# Minibinder variants against a gamma-butyrobetaine hydroxylase-like domain protein

The target was a bacterial gamma-butyrobetaine hydroxylase-like N-terminal domain-containing protein.

Target sequence: MTMSNNLFIKEFETMNDFILVSFSDETESIIPLEILRKKCPCADCSGEVDALGNLYKGPTKKLNDSSFQINGIQPVGYYGLRPFWKDGHSTGIFTIELLKELSE

Starting binder sequence: QSANNRKLMRRLRRIAKSHSFMKNVRKNLLFRLVAQFESVRVVRLFKRLLRRQKKKERGKDRRVVKRNLRKADKLLKKAKKLEKKRKNQ

The two are predicted to dock like this:
Amino acid sequence: MTMSNNLFIKEFETMNDFILVSFSDETESIIPLEILRKKCPCADCSGEVDALGNLYKGPTKKLNDSSFQINGIQPVGYYGLRPFWKDGHSTGIFTIELLKELSE
Amino acid sequence: QSANNRKLMRRLRRIAKSHSFMKNVRKNLLFRLVAQFESVRVVRLFKRLLRRQKKKERGKDRRVVKRNLRKADKLLKKAKKLEKKRKNQ
Repeated sequence: MTMSNNLFIKEFETMNDFILVSFSDETESIIPLEILRKKCPCADCSGEVDALGNLYKGPTKKLNDSSFQINGIQPVGYYGLRPFWKDGHSTGIFTIELLKELSE
Repeated sequence: QSANNRKLMRRLRRIAKSHSFMKNVRKNLLFRLVAQFESVRVVRLFKRLLRRQKKKERGKDRRVVKRNLRKADKLLKKAKKLEKKRKNQ
């Protein structure tokens, strides 16, 4: 087992409309998939900031039932997860910090 | 179906030992997950874990656990009815 100052994702799993994530610090995050999708950190979902600091968020894209369903989840190193949604969206990487924040 | 129930039960036991159990109970997330399975076995395990936690908790958190136990009692009655219907069909 990796030592205490080495925070990483031990295990993750989807169950129905939730994702469950275990971390090396003996904590667990339980996150509804709806929340995970709505809080996707990628530029398309969260917007872009231009050189002048202005936030540009285009028209809200319509989400459907497949936008909240998972095809798969790719680990990114030991520190993040990249969901592949059934609507084709796959550009968000959820760090440990974000995964913990979303379960609060 | 039955494989999914066993998988959830294994995960519930792990979560109950974790430092996050009361957080997930307070936020109602464990109840919501358990409710989706509509399984007598899953609900009974959840109630057992909540009863063990109640013995450890005091004040506000103990009241939260007791509230979850009452909700789980209602969920158990529903799950029993559904399983009885499946047997009679």

All structures and outcomes were computed, not measured, with each effect inferred by comparing the scores of predicted interfaces.

## Helix 1 and the target's acidic strands

The first candidate, p.Lys7Arg in binder helix 1, was superior by the score and became the working design. Like lysine, arginine lay against target Glu13 and formed a salt bridge with it, but it also hydrogen-bonded to the backbone of target Thr14. Its broader guanidinium group probably let it serve both partners.

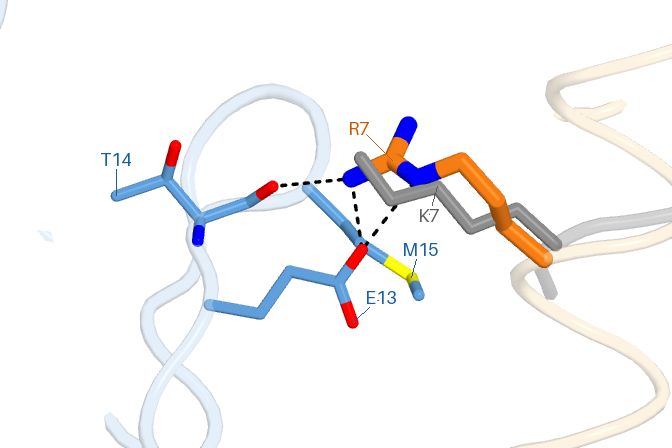
Close-up of p.Lys7Arg, with the old side chain in gray, the new one in orange and target Glu13, Thr14 and Met15 in blue. These views use one predicted model apiece and draw its polar contacts as dashes; some don't hold up in repeat predictions, and the text doesn't count them.

Next door, p.Leu8Met left the score essentially unchanged and was not kept. Either hydrophobic side chain rested on target Met15, so the swap preserved the position's role despite small shifts in contacts elsewhere.

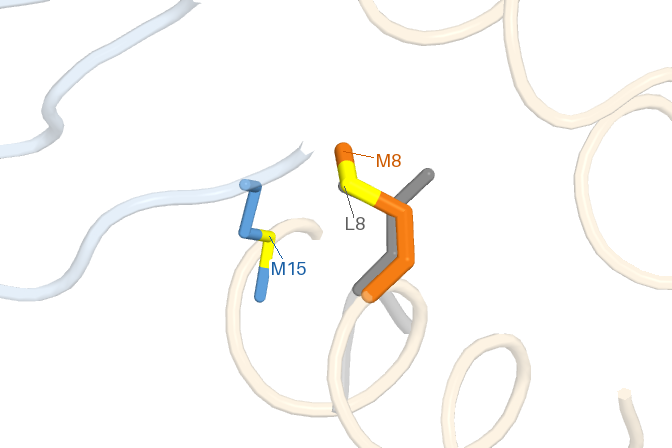
The p.Leu8Met mutation beside target Met15.

With p.Arg11Ile, also in helix 1, the modelled interface held level, and arginine stayed. Isoleucine still touched target Met15 but gave up salt bridges to target Glu11 and Glu28 and the contacts with Leu20 and Ser22. New packing elsewhere, including binder Arg7 on target Met15, may have compensated.

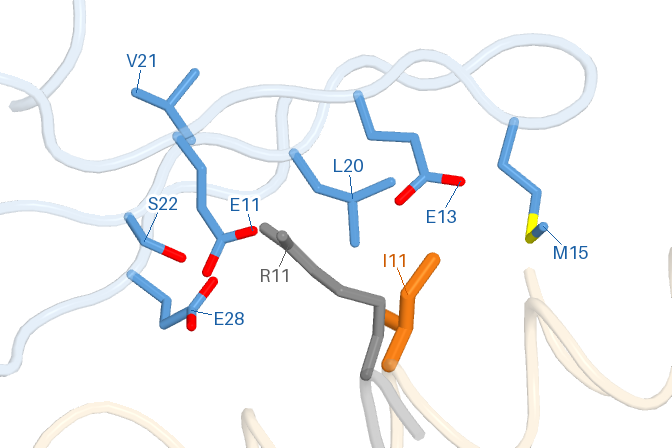
The p.Arg11Ile mutation among target Glu11, Glu13, Met15, Leu20, Ser22 and Glu28.

## Helix 3 and target Phe18

The modelled interface deteriorated with p.Arg32Tyr in helix 3, which was set aside. Arginine had lain against target Phe18, whereas tyrosine hardly reached it. An aromatic replacement thus produced no ring stacking, although that lost contact alone may not explain the decline.

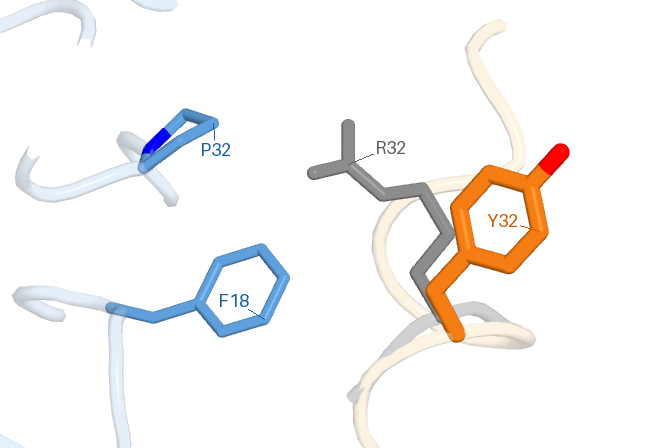
The p.Arg32Tyr mutation with target Phe18 and Pro32.

## Helices 1 and 2 and their connecting loop

The candidate p.Ile15Leu + p.Lys27Tyr was far inferior by the score and was dropped. In helix 1, isoleucine had contacted target Glu28 and Ile30, while leucine retained only Glu28. In helix 2, tyrosine made no lasting contact where lysine had packed against target Glu104 and bonded to its backbone. Binder His19 also lost its backbone pairing with target Glu26. Either mutation, or both, could have been responsible.

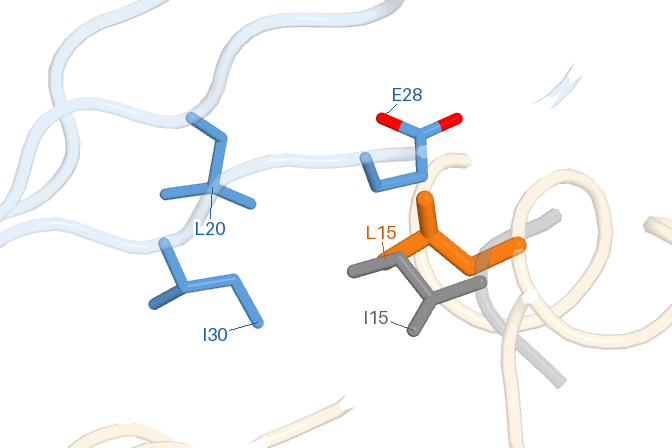
The p.Ile15Leu mutation with target Leu20, Glu28 and Ile30.

With p.Arg11Phe + p.Arg14Gln in helix 1, the modelled interface improved, and both entered the working design. Phenylalanine traded arginine's polar network for packing against target Leu20, Glu28 and Ile30. Glutamine replaced a salt bridge to target Glu11 with hydrogen bonds to target Ser22 and Glu28. The pair may have divided the work, with the ring covering nonpolar surface and the amide taking over polar partners, but their contributions were not separated.

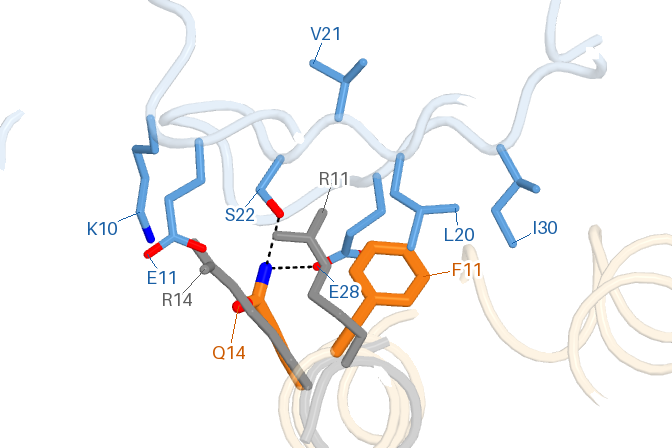
The p.Arg11Phe + p.Arg14Gln pair near target Glu11, Leu20, Ser22, Glu28 and Ile30.

In the loop and helix 2, p.Ser18Arg + p.Asn24Tyr proved inferior by the score and was not adopted. Arginine replaced serine's hydrogen bond to target Glu28 with salt bridges to Glu26 and Glu28. Tyrosine kept asparagine's packing on target Ile30, reached Ser103 and bonded to the target backbone at Glu28 and Ile30. However, binder Gln14 lost its hydrogen bonds, and binder Ser20 released the backbone of target Glu28. The additions may have displaced more valuable interactions.

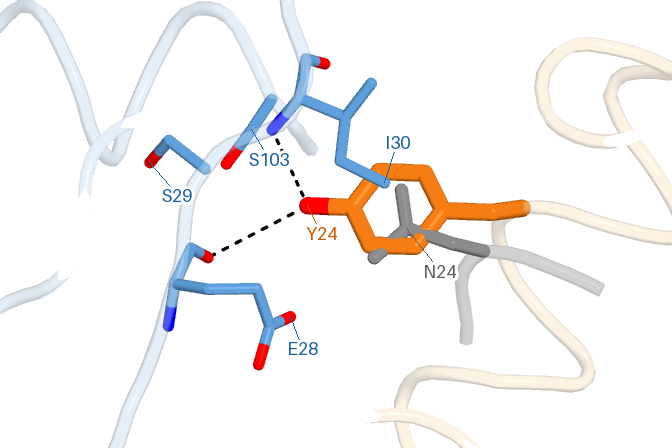
The p.Asn24Tyr mutation with target Glu28, Ser29, Ile30 and Ser103.

The pair p.Asn5Asp + p.Ala79Val made no appreciable difference to the score and was not retained. These positions, in helices 1 and 5, had no persistent contact with the target before or after, which probably explained their tolerance of added charge and bulk.

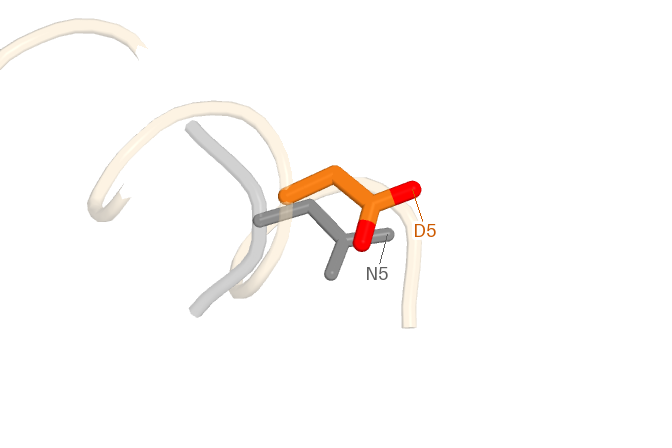
The p.Asn5Asp mutation, with no target residue near enough to be drawn.

The candidate p.Phe11Arg + p.Ser20Asn was superior by the score and became the working design, with binder Arg7 and Gln14 carried along. Unlike phenylalanine, the restored arginine formed salt bridges to target Glu11, Glu13 and Glu28 and a hydrogen bond to Ser22, while resting on Met15 and Leu20. In the loop, asparagine kept serine's bond to the backbone of target Glu28 but shifted its packing to Thr27. Binder His19 regained its pairing with target Glu26, and binder Arg10 bridged to target Glu13. Closer charge matching and a better-seated loop were both plausible causes, so neither mutation could take sole credit.

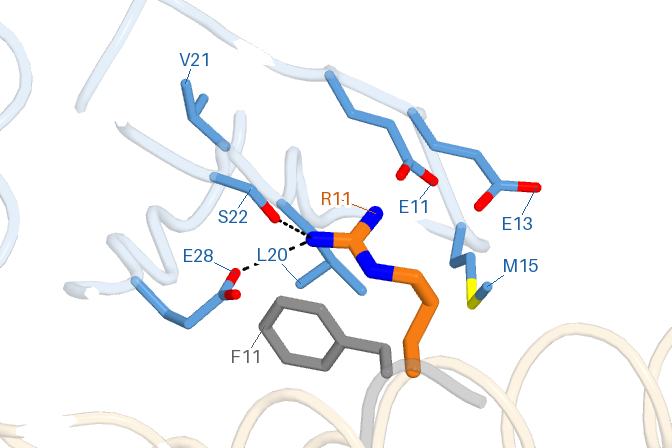
The p.Phe11Arg mutation among target Glu11, Glu13, Met15, Leu20, Ser22 and Glu28.

## The hydrophobic patch at target Met15 and Phe18

Shortening a helix 3 side chain with p.Arg32Ala left the score about level, and the working design stood. Alanine all but lost arginine's contact with target Phe18, while binder Phe37 gained one with target Asn16. Packing from position 32 therefore appeared dispensable.

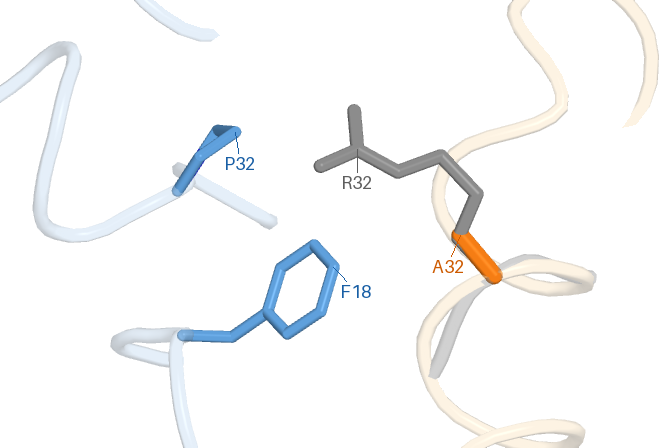
The p.Arg32Ala mutation with target Phe18 and Pro32.

The modelled interface neither improved nor deteriorated with p.Leu8Phe, so leucine remained. The larger ring reached target Leu20 as well as Met15, but binder Arg7 lost its bond to the backbone of target Thr14. The two effects may have cancelled.

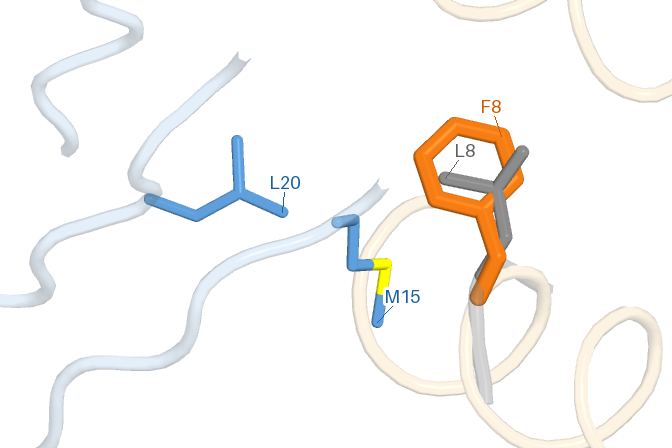
The p.Leu8Phe mutation beside target Met15 and Leu20.

## The target's glutamates opposite helix 1 and the loop

Under p.Arg7Lys + p.Asn20Ser, the modelled interface deteriorated sharply, and neither reversion was kept. Lysine preserved the salt bridge to target Glu13 and touched Met15, but lacked the bond to Thr14. Serine still held the backbone of target Glu28, although binder Asn24 no longer did. The result agreed with the earlier preference for arginine at position 7, but these modest contact changes did not readily explain its size.

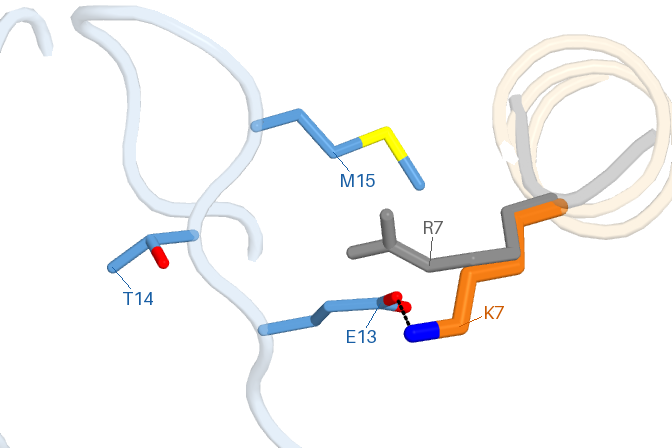
The p.Arg7Lys mutation with target Glu13, Thr14 and Met15.

The helix 1 pair p.Leu8Asp + p.Arg11Lys was inferior by the score and was discarded. Aspartate still touched target Met15, but placed a negative charge against a nonpolar side chain on an otherwise acidic surface. Lysine kept the bridges to target Glu11 and Glu13 while losing arginine's links to Glu28 and Ser22. Since isoleucine had earlier been tolerated at position 11, aspartate was a reasonable suspect, though it was never tested alone.

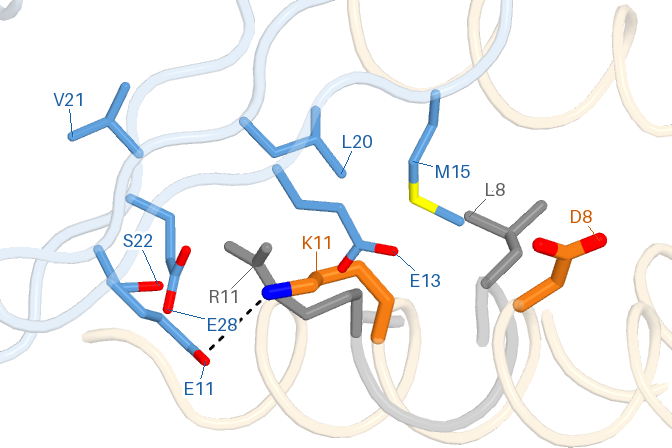
The p.Leu8Asp + p.Arg11Lys pair near target Glu11, Glu13, Met15, Leu20, Ser22 and Glu28.

With p.Arg7Phe + p.Arg11Ser, the candidate was far inferior by the score, and both arginines were retained. They had engaged target Glu11, Glu13, Thr14 and Glu28, among others. The mutant could not be placed reliably on the target, so its contacts could not be interpreted. Removing both positive charges may have left helix 1 too little to hold it against the acidic strands.

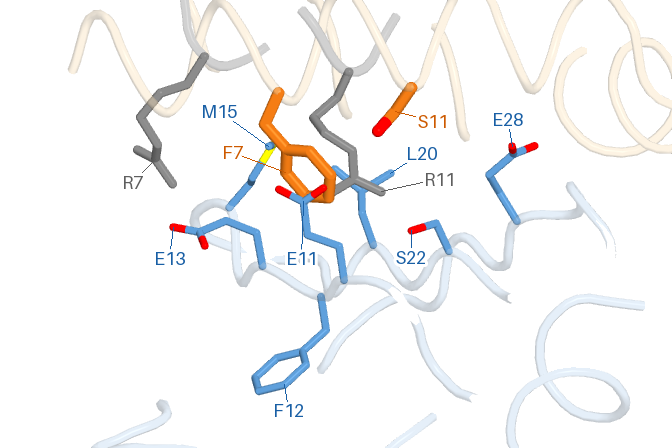
The p.Arg7Phe + p.Arg11Ser pair with target Glu11, Glu13, Met15, Leu20, Ser22 and Glu28.

## Helix 3 and the loop backbone

The score was much the same with p.Arg32Trp, which was not carried forward. Tryptophan only grazed target Phe18, where arginine had packed, and binder Phe37 picked up target Asn16, as in the alanine candidate. Neither bulk nor loss of the Phe18 contact therefore explained the tyrosine result, which had come from an earlier working design.

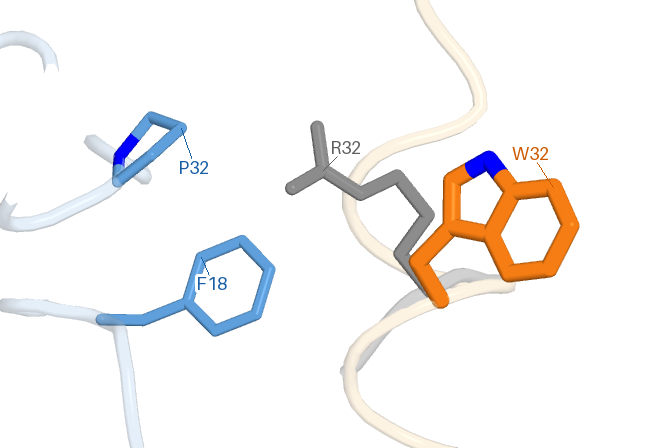
The p.Arg32Trp mutation with target Phe18 and Pro32.

The combination p.His19Lys + p.Arg44Lys was neutral by the score and left the working design in place. In the loop, lysine reproduced histidine's packing and backbone-to-backbone hydrogen bond with target Glu26, a type of bond that needs no particular side chain. Position 44, in helix 4, had no stable target contact with either residue.

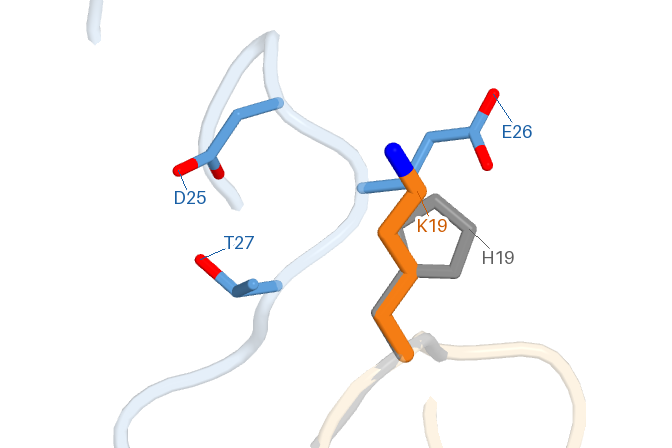
The p.His19Lys mutation beside target Asp25, Glu26 and Thr27.

## The interface as a whole

The best design carried p.Lys7Arg + p.Arg14Gln + p.Ser20Asn. It was far superior to the start by the score, and its interface was predicted with confidence.

Final binder sequence: QSANNRRLMRRLRQIAKSHNFMKNVRKNLLFRLVAQFESVRVVRLFKRLLRRQKKKERGKDRRVVKRNLRKADKLLKKAKKLEKKRKNQ

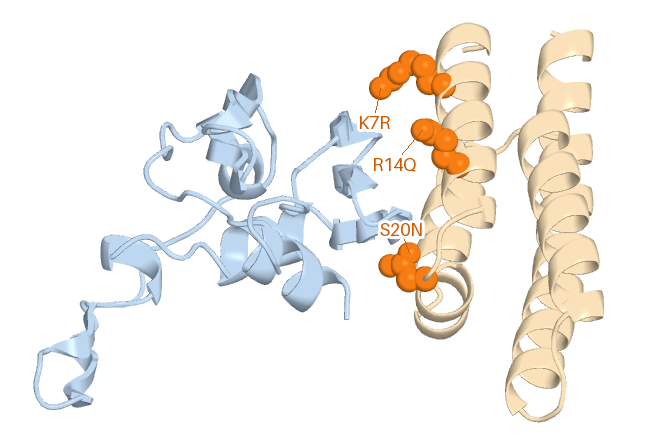
The whole final complex, with the target in pale blue, the binder in pale orange and the side chains that differ from the start as orange spheres.

The predictions favored a positively charged helix 1 facing target Glu11, Glu13 and Glu28. Arginine at binder position 7 had the clearest support, having improved the modelled interface on its own. Position 11 suited arginine but also accepted isoleucine or, alongside Gln14, phenylalanine, all of which packed on target Met15 or Leu20. Position 8 accommodated leucine, methionine or phenylalanine. Binder Gln14 arrived in a pair and had no steady contact in the final model, so its own value remained uncertain.

Beyond helix 1, the favored design bonded to the target backbone at Glu26 and Glu28 through the main chain of binder position 19 and through Asn20 and Asn24, while binder Lys27 reached target Glu104. Binder Ile15, Leu29, Leu30, Leu33 and Phe37 covered the target's nonpolar residues, and binder Gln36 bonded to target Asn16 and Asp17, though these helix 3 positions were never varied. Positions 5, 32, 44 and 79 offered no gain in the variants tried.

The predictions disfavored tyrosine at binder position 32 and the pairs Leu15 with Tyr27, Arg18 with Tyr24, Asp8 with Lys11, and Lys7 with Ser20. They also weighed heavily against removing the charges of Arg7 and Arg11 together.